User: The target is the YlmC/YmxH family sporulation protein from Amphibacillus marinus: MLMITLSMLQAKEIVSIATGERMGNVIDLEIDVEKGLILEIIIANRSGLSGIFQKQGESIIPWSHIVTFGNDVILVK

The starting nanobody, numbered sequentially along its chain, is: QVQLVESGGGLVQPGGSLRLSCAASGSISSLVLIGWYRQAPGEQRESVASMIDGDILNYADSVKGRFTISRDNAKNTVALQMNSLKPEDTAVYYCHALRRRNGDLSNYWGQGTQVTVSS

Model: Every structure and effect here is a computed prediction, and none is confirmed by experiment.

User: What does L33N+N58D+D104G+L105T do to the binder? L33 grazes target L75, N58 hydrogen-bonds to target T68, D104 forms salt bridges with target R22 and R46, and L105 rests against target E13 and R22.

Model: This mutant is far less likely to bind, by the model, so the starting design stays. No reliable pose emerges to show which substitution is responsible.

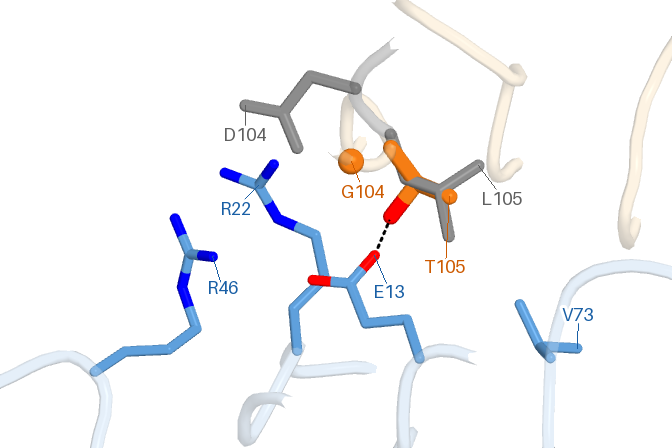
Binder L105T and D104G near target E13, R22, R46 and V73, with old side chains gray, new ones orange and target residues blue. Each close-up shows one of several predicted models, with close polar atoms joined by dashes; the text follows the consensus of the predictions, so the two can differ.

User: What about D53L+D104N? Binder D53, in CDR2, touches target G70 and N71 and hydrogen-bonds to the N71 backbone, close to the like-charged D72. D104 pairs with the target arginines.

Model: Predicted affinity falls sharply, and the starting design is kept. The placement is uncertain, though leucine could not make a side-chain hydrogen bond to target N71.

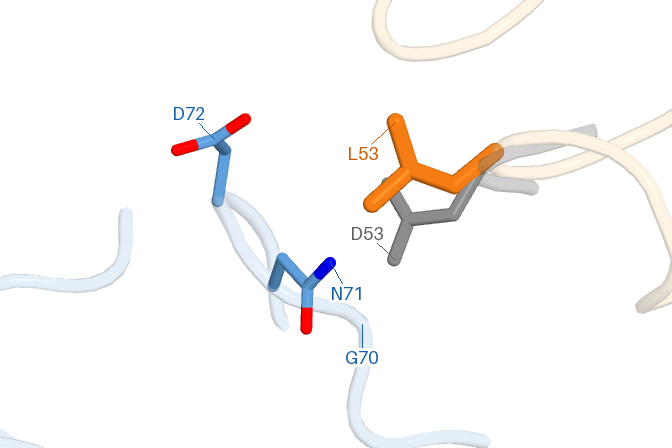
Binder D53L beside target G70, N71 and D72.

User: And L33I+I52F+D53S+R100L? Besides L33 and D53, this changes I52, which lies against target T68 and L75, and R100, which forms a salt bridge with target D72.

Model: It is predicted to bind much worse and is dropped. Crowding at 52 or lost polar contacts could contribute, but there is no dependable structure to check.

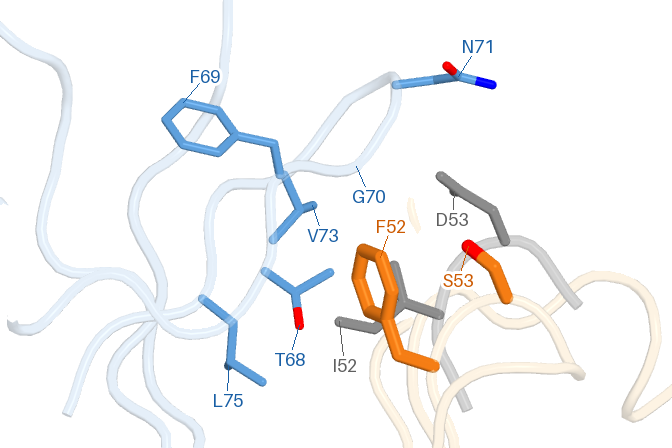
Binder I52F and D53S among target T68, G70, N71 and L75.

User: How does D53Q+L98E fare? D53 bonds to target N71, and L98, in CDR3, touches target V15.

Model: It badly underperforms the starting design in silico and is discarded. The model settles on no clear pose. A charge beside the hydrophobic target V15 may be costly, as may replacing D53.

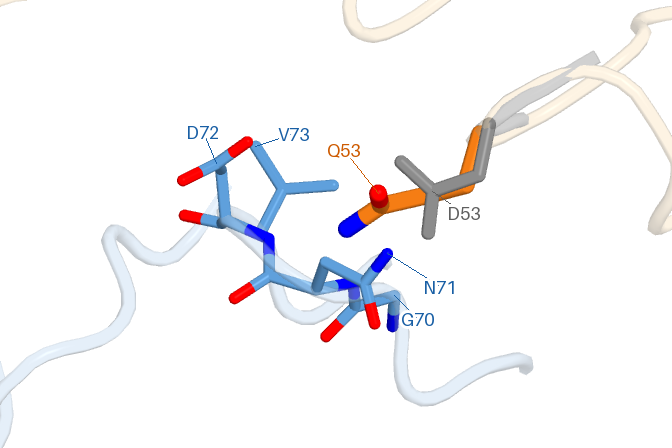
Binder D53Q, overlaid on the earlier design's pose, near target G70, N71, D72 and V73.

User: What about R100K alone, at the CDR3 arginine paired with target D72?

Model: Predicted affinity rises, making this the running best. Lysine keeps the packing and salt bridge with target D72, while binder D53 slips off target G70. The smaller cation may fit more easily, but the contacts do not explain the gain.

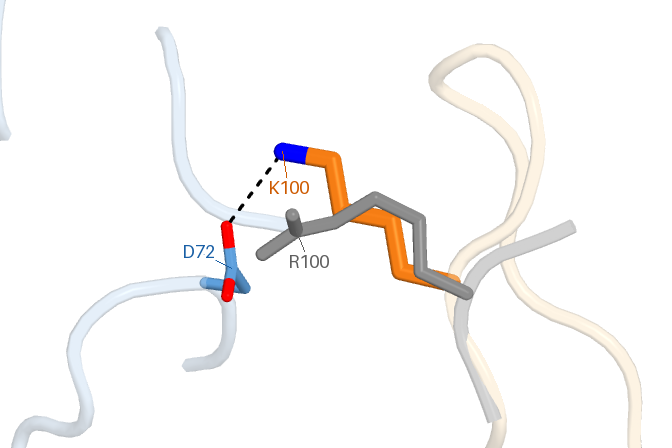
Binder R100K beside target D72.

User: On that background, what does D53E+D104M do? D53 bonds to the target N71 backbone, and D104 pairs with target R22.

Model: The mutant is expected to be a weaker binder and is not kept. E53 reaches target G70 and bonds to the backbones of N71 and D72, while M104 only brushes target R22. Extra bonding may not repay holding a longer acid near target D72, though the two substitutions are not separated.

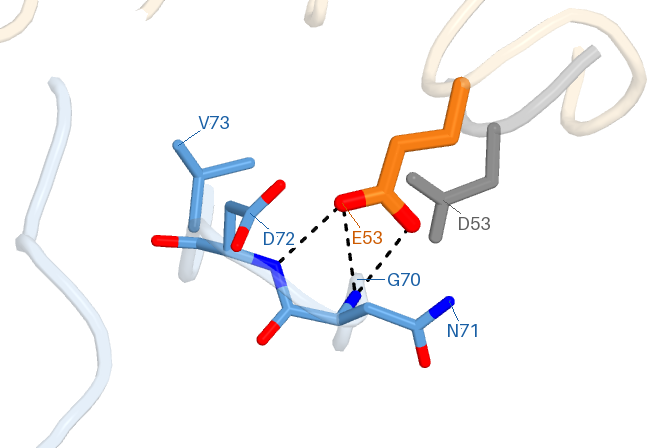
Binder D53E near target G70, N71, D72 and V73.

User: And D104L by itself, replacing that partner of target R22?

Model: Predicted affinity is about unchanged, and the running best stays. L104 makes no lasting contact, so the salt bridge looks dispensable. That points toward D53E as the previous mutant's problem.

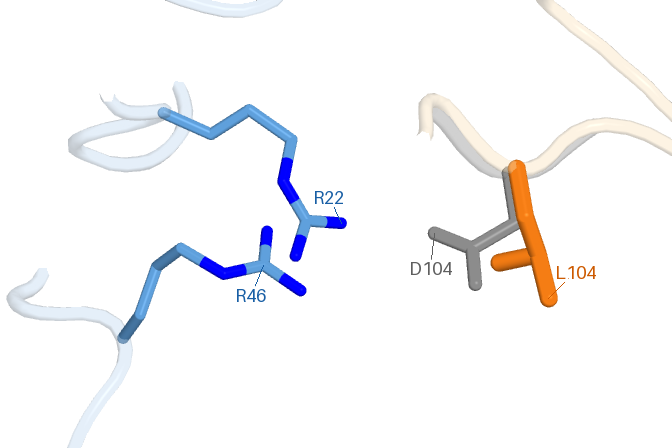
Binder D104L with target R22 and R46.

User: What about L105V? This CDR3 leucine lies against target E13 and R22, and its backbone hydrogen-bonds to R22.

Model: It performs about equally in silico, so L105 stays. Valine keeps those contacts, and a backbone bond needs no particular side chain. Added packing by binder L33, Y37 and D53 brings no evident benefit.

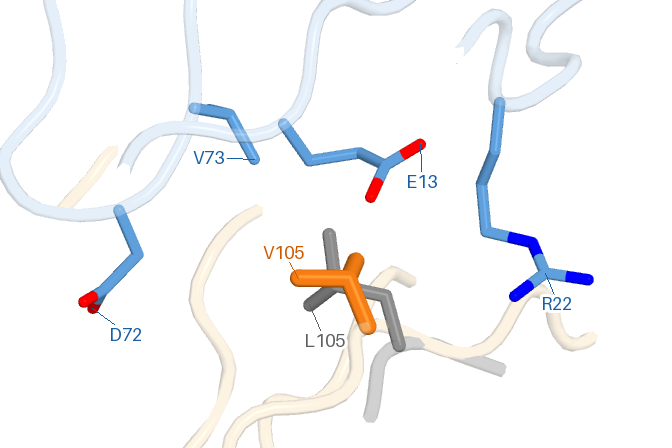
Binder L105V near target E13, R22, D72 and V73.

User: What does I56V+L98I do? I56, in CDR2, touches target T68, and L98 touches target V15.

Model: By the model it is about as likely to bind, and it is not adopted. Both residues keep their partners, suggesting that these sites tolerate similar aliphatic side chains.

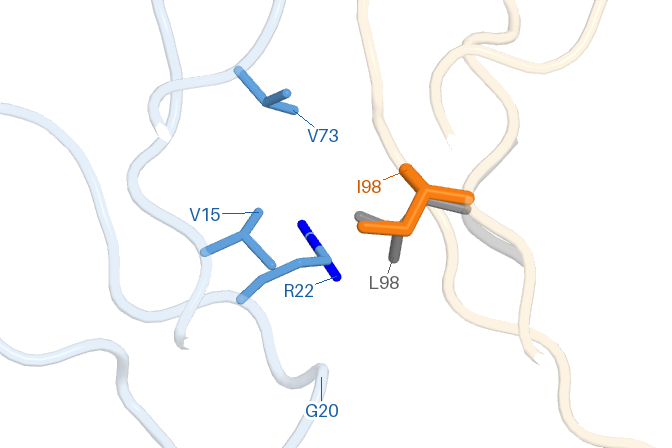
Binder L98I near target V15, G20, R22 and V73.

User: And L33N+I52L+D53A+N58Q? L33 grazes target L75, I52 touches target T68 and L75, D53 bonds to target N71, and N58 now only skims target V67, T68 and L75.

Model: This is expected to be a far weaker binder and is set aside. It has no trustworthy pose. Like several earlier losses it replaces D53, though with too many other changes to assign blame.

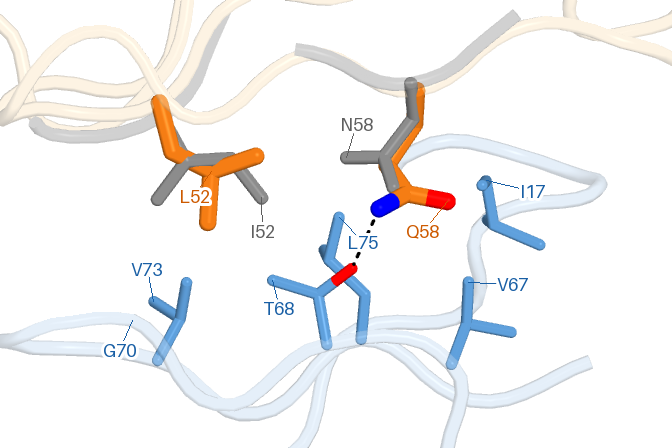
Binder I52L and N58Q near target I17, V67, T68 and L75.

User: How about I56R+N58H+R101E+N107D? I56 touches target T68, N58 skims the same strand, R101 has no stable partner, and N107 brushes target G20, E21 and R22.

Model: Predicted affinity holds level, leaving the running best in place. R56 bonds to the target F69 backbone, H58 meets target I17 and V67, and E101 stays free. D107 gains a salt bridge to target R22 as binder D104 loses its own, so gains and losses may cancel.

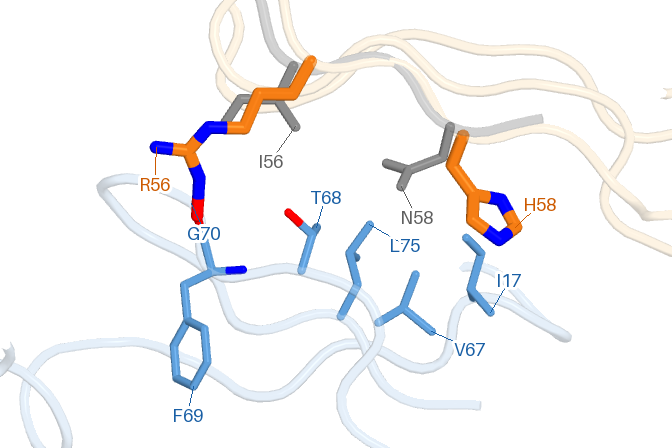
Binder N58H and I56R near target I17, V67, T68 and F69.

User: What does I52V+L98I+D104E+L105F do? On the target, I52 touches T68 and L75, L98 touches V15, D104 pairs with R22, and L105 rests against E13 and R22.

Model: It is predicted to bind better, and all four substitutions join the running best. V52 and I98 keep their contacts, while E104 has no lasting one. F105 retains target E13 and the backbone bond, and trades packing against target R22 for D72 and V73. The ring's longer reach is a plausible cause, though it is not isolated, and binder L33, Y37 and D53 also gain packing.

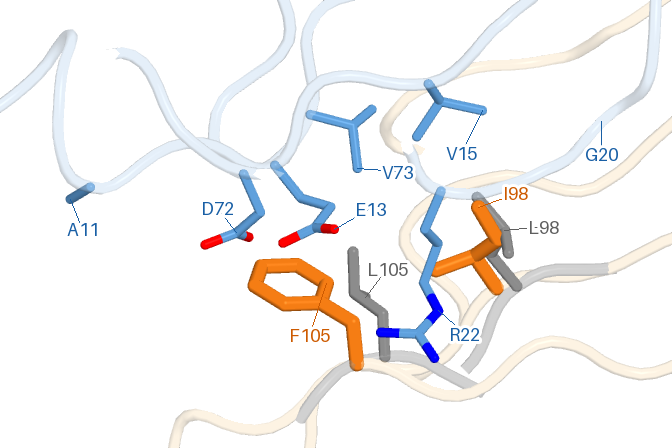
Binder L105F and L98I among target E13, V15, R22, D72 and V73.

User: What about N58L? In this design N58 hydrogen-bonds to target T68.

Model: The mutant is expected to bind about as well, so N58 stays. L58 touches target V67, while binder V52 and I56 lose target T68. The new hydrophobic contact may just offset those losses and the missing bond.

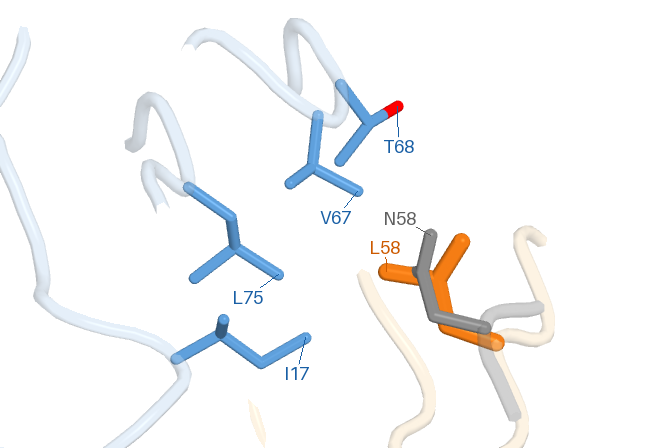
Binder N58L near target I17, V67, T68 and L75.

User: And V52N+D53T+N58T+H96Y? V52 touches target T68 and L75, while D53, N58 and H96 hydrogen-bond to target N71, T68 and G20 respectively.

Model: It underperforms in silico and is dropped. N52 bonds to the target V73 backbone, T53 bonds to target N71 and D72, and T58 and Y96 preserve the old bonds. However, position 52 leaves target T68 and L75, and binder V32, I56 and K100 lose packing. New polar bonds may compensate poorly for that.

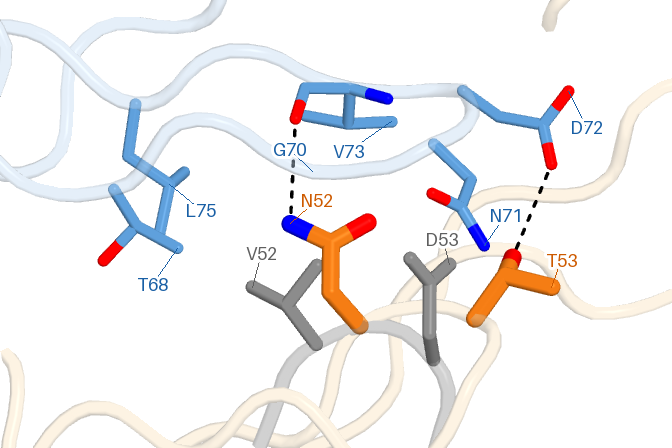
Binder V52N and D53T near target T68, N71, D72, V73 and L75.

User: What does S30D+N102G do? Neither S30 in CDR1 nor N102 in CDR3 consistently touches the target.

Model: Predicted affinity scarcely moves, and neither is carried forward. The new residues also lack stable contacts, which probably explains it.

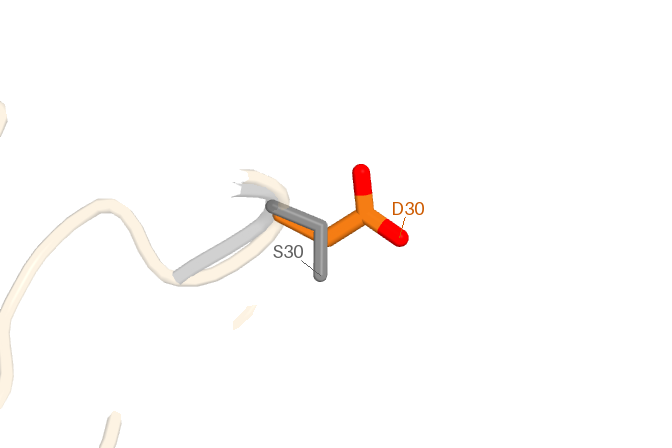
Binder S30D, with no target residue close enough to draw.

User: How does L33I+S50N+N58Y+F105Y fare? On the target, L33 touches L75, S50 grazes I17 and L75, N58 bonds to T68, and F105 covers E13, D72 and V73.

Model: The model rates it less likely to bind, so the running best stands. I33 shifts to target V15 and V73, N50 and Y58 both meet target I17, and Y105 adds a bond to the target D72 backbone. Positions 52 and 58 lose target T68, but N58L tolerates that, so the contacts offer no clear explanation.

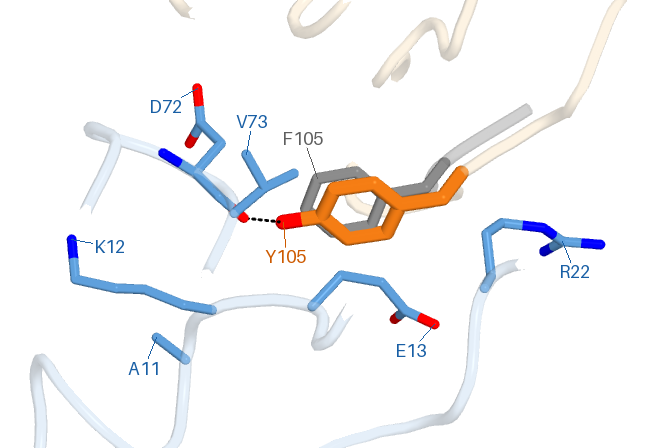
Binder F105Y near target E13, R22, D72 and V73.

User: What about S106R+N107Y in CDR3? S106 brushes target R22, while N107 touches it and hydrogen-bonds to target G20 and E21.

Model: This mutant outperforms the running best in silico and replaces it. Y107 hydrogen-bonds to target E13 and spreads across E13, V15, G20, E21 and R22. R106 has no stable partner, so the broad ring with its polar tip is the likelier contributor, though neither is tested alone.

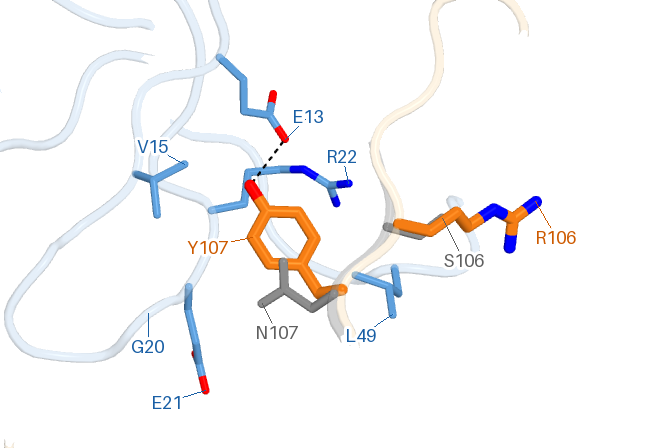
Binder N107Y and S106R near target E13, V15, G20, E21 and R22.

User: And N58H+Y107D? N58 bonds to target T68, and Y107 covers that patch around target V15.

Model: Predicted affinity falls steeply, so both are rejected. H58 meets target I17 and V67, D107 makes only a salt bridge to target R22, and binder F105 loses target V73. H58 and D107 also appear in an earlier neutral mutant that has no Y107 to lose, suggesting that removing the ring is the main cost.

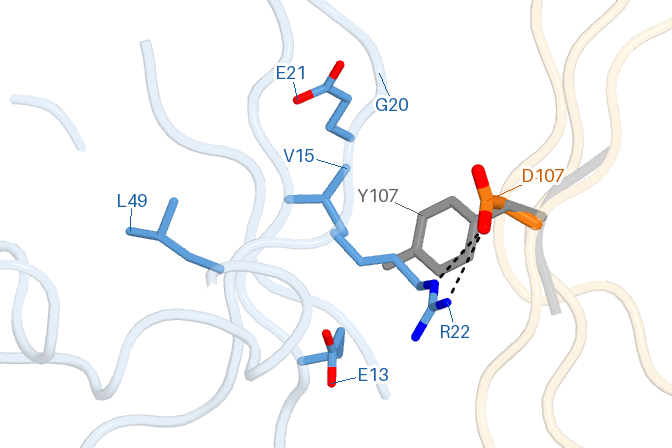
Binder Y107D near target E13, V15, G20, E21 and R22.

User: What does L31F do? L31, in CDR1, has no persistent target contact.

Model: It is predicted to bind about the same, and L31 stays. Phenylalanine finds no partner either, so a ring seems to add little away from the interface.

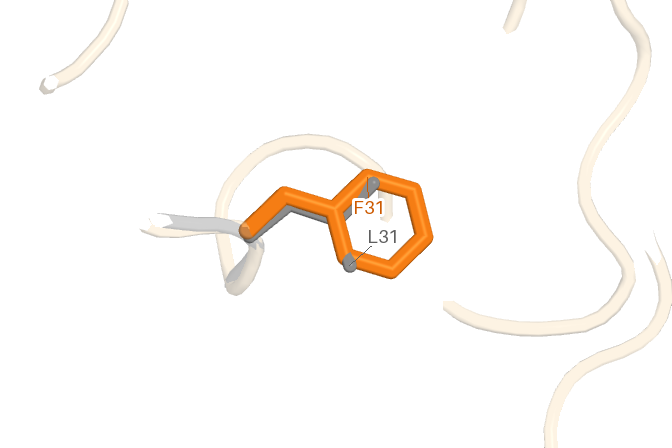
Binder L31F, with no target residue near enough to show.

User: Which design is best overall?

Model: The one carrying I52V+L98I+R100K+D104E+L105F+S106R+N107Y is predicted to bind far better than the start, with a confidently modelled interface: QVQLVESGGGLVQPGGSLRLSCAASGSISSLVLIGWYRQAPGEQRESVASMVDGDILNYADSVKGRFTISRDNAKNTVALQMNSLKPEDTAVYYCHAIRKRNGEFRYYWGQGTQVTVSS

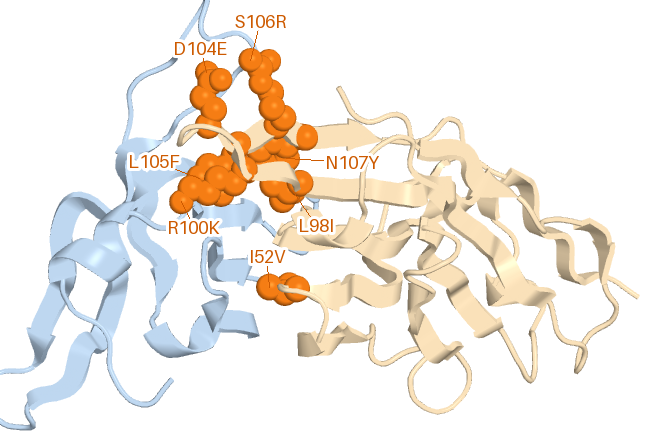
The whole final complex, with the target pale blue, the binder pale orange and side chains that differ from the start as orange spheres.

User: What does this target want from a binder?

Model: The predictions favor aromatic coverage from CDR3, with Y107 over target E13, V15 and G20 to R22, and F105 reaching target D72 and V73 while its backbone bonds to R22. They favor lysine over arginine at 100, opposite target D72, and aliphatic side chains at 98, against target V15, and at 52, against target T68 and L75.

The modelled interface also rests on hydrogen bonds to the target backbone, from binder Y37 to I17 and G20, H96 to G20, and D53 to N71. Binder V32, L33, S47 and I56 add packing, though V32, Y37 and S47 are never varied.

The predictions argue against trading Y107 for an acid and, less directly, against a charge at 98 or a polar or bulky residue at 52. They also favor keeping D53 despite the nearby target D72, since every mutant replacing it fares worse, although none changes it alone. Binder positions 30, 31, 102 and 104 appear tolerant, and 58 accepts leucine, but none shows a predicted gain of its own.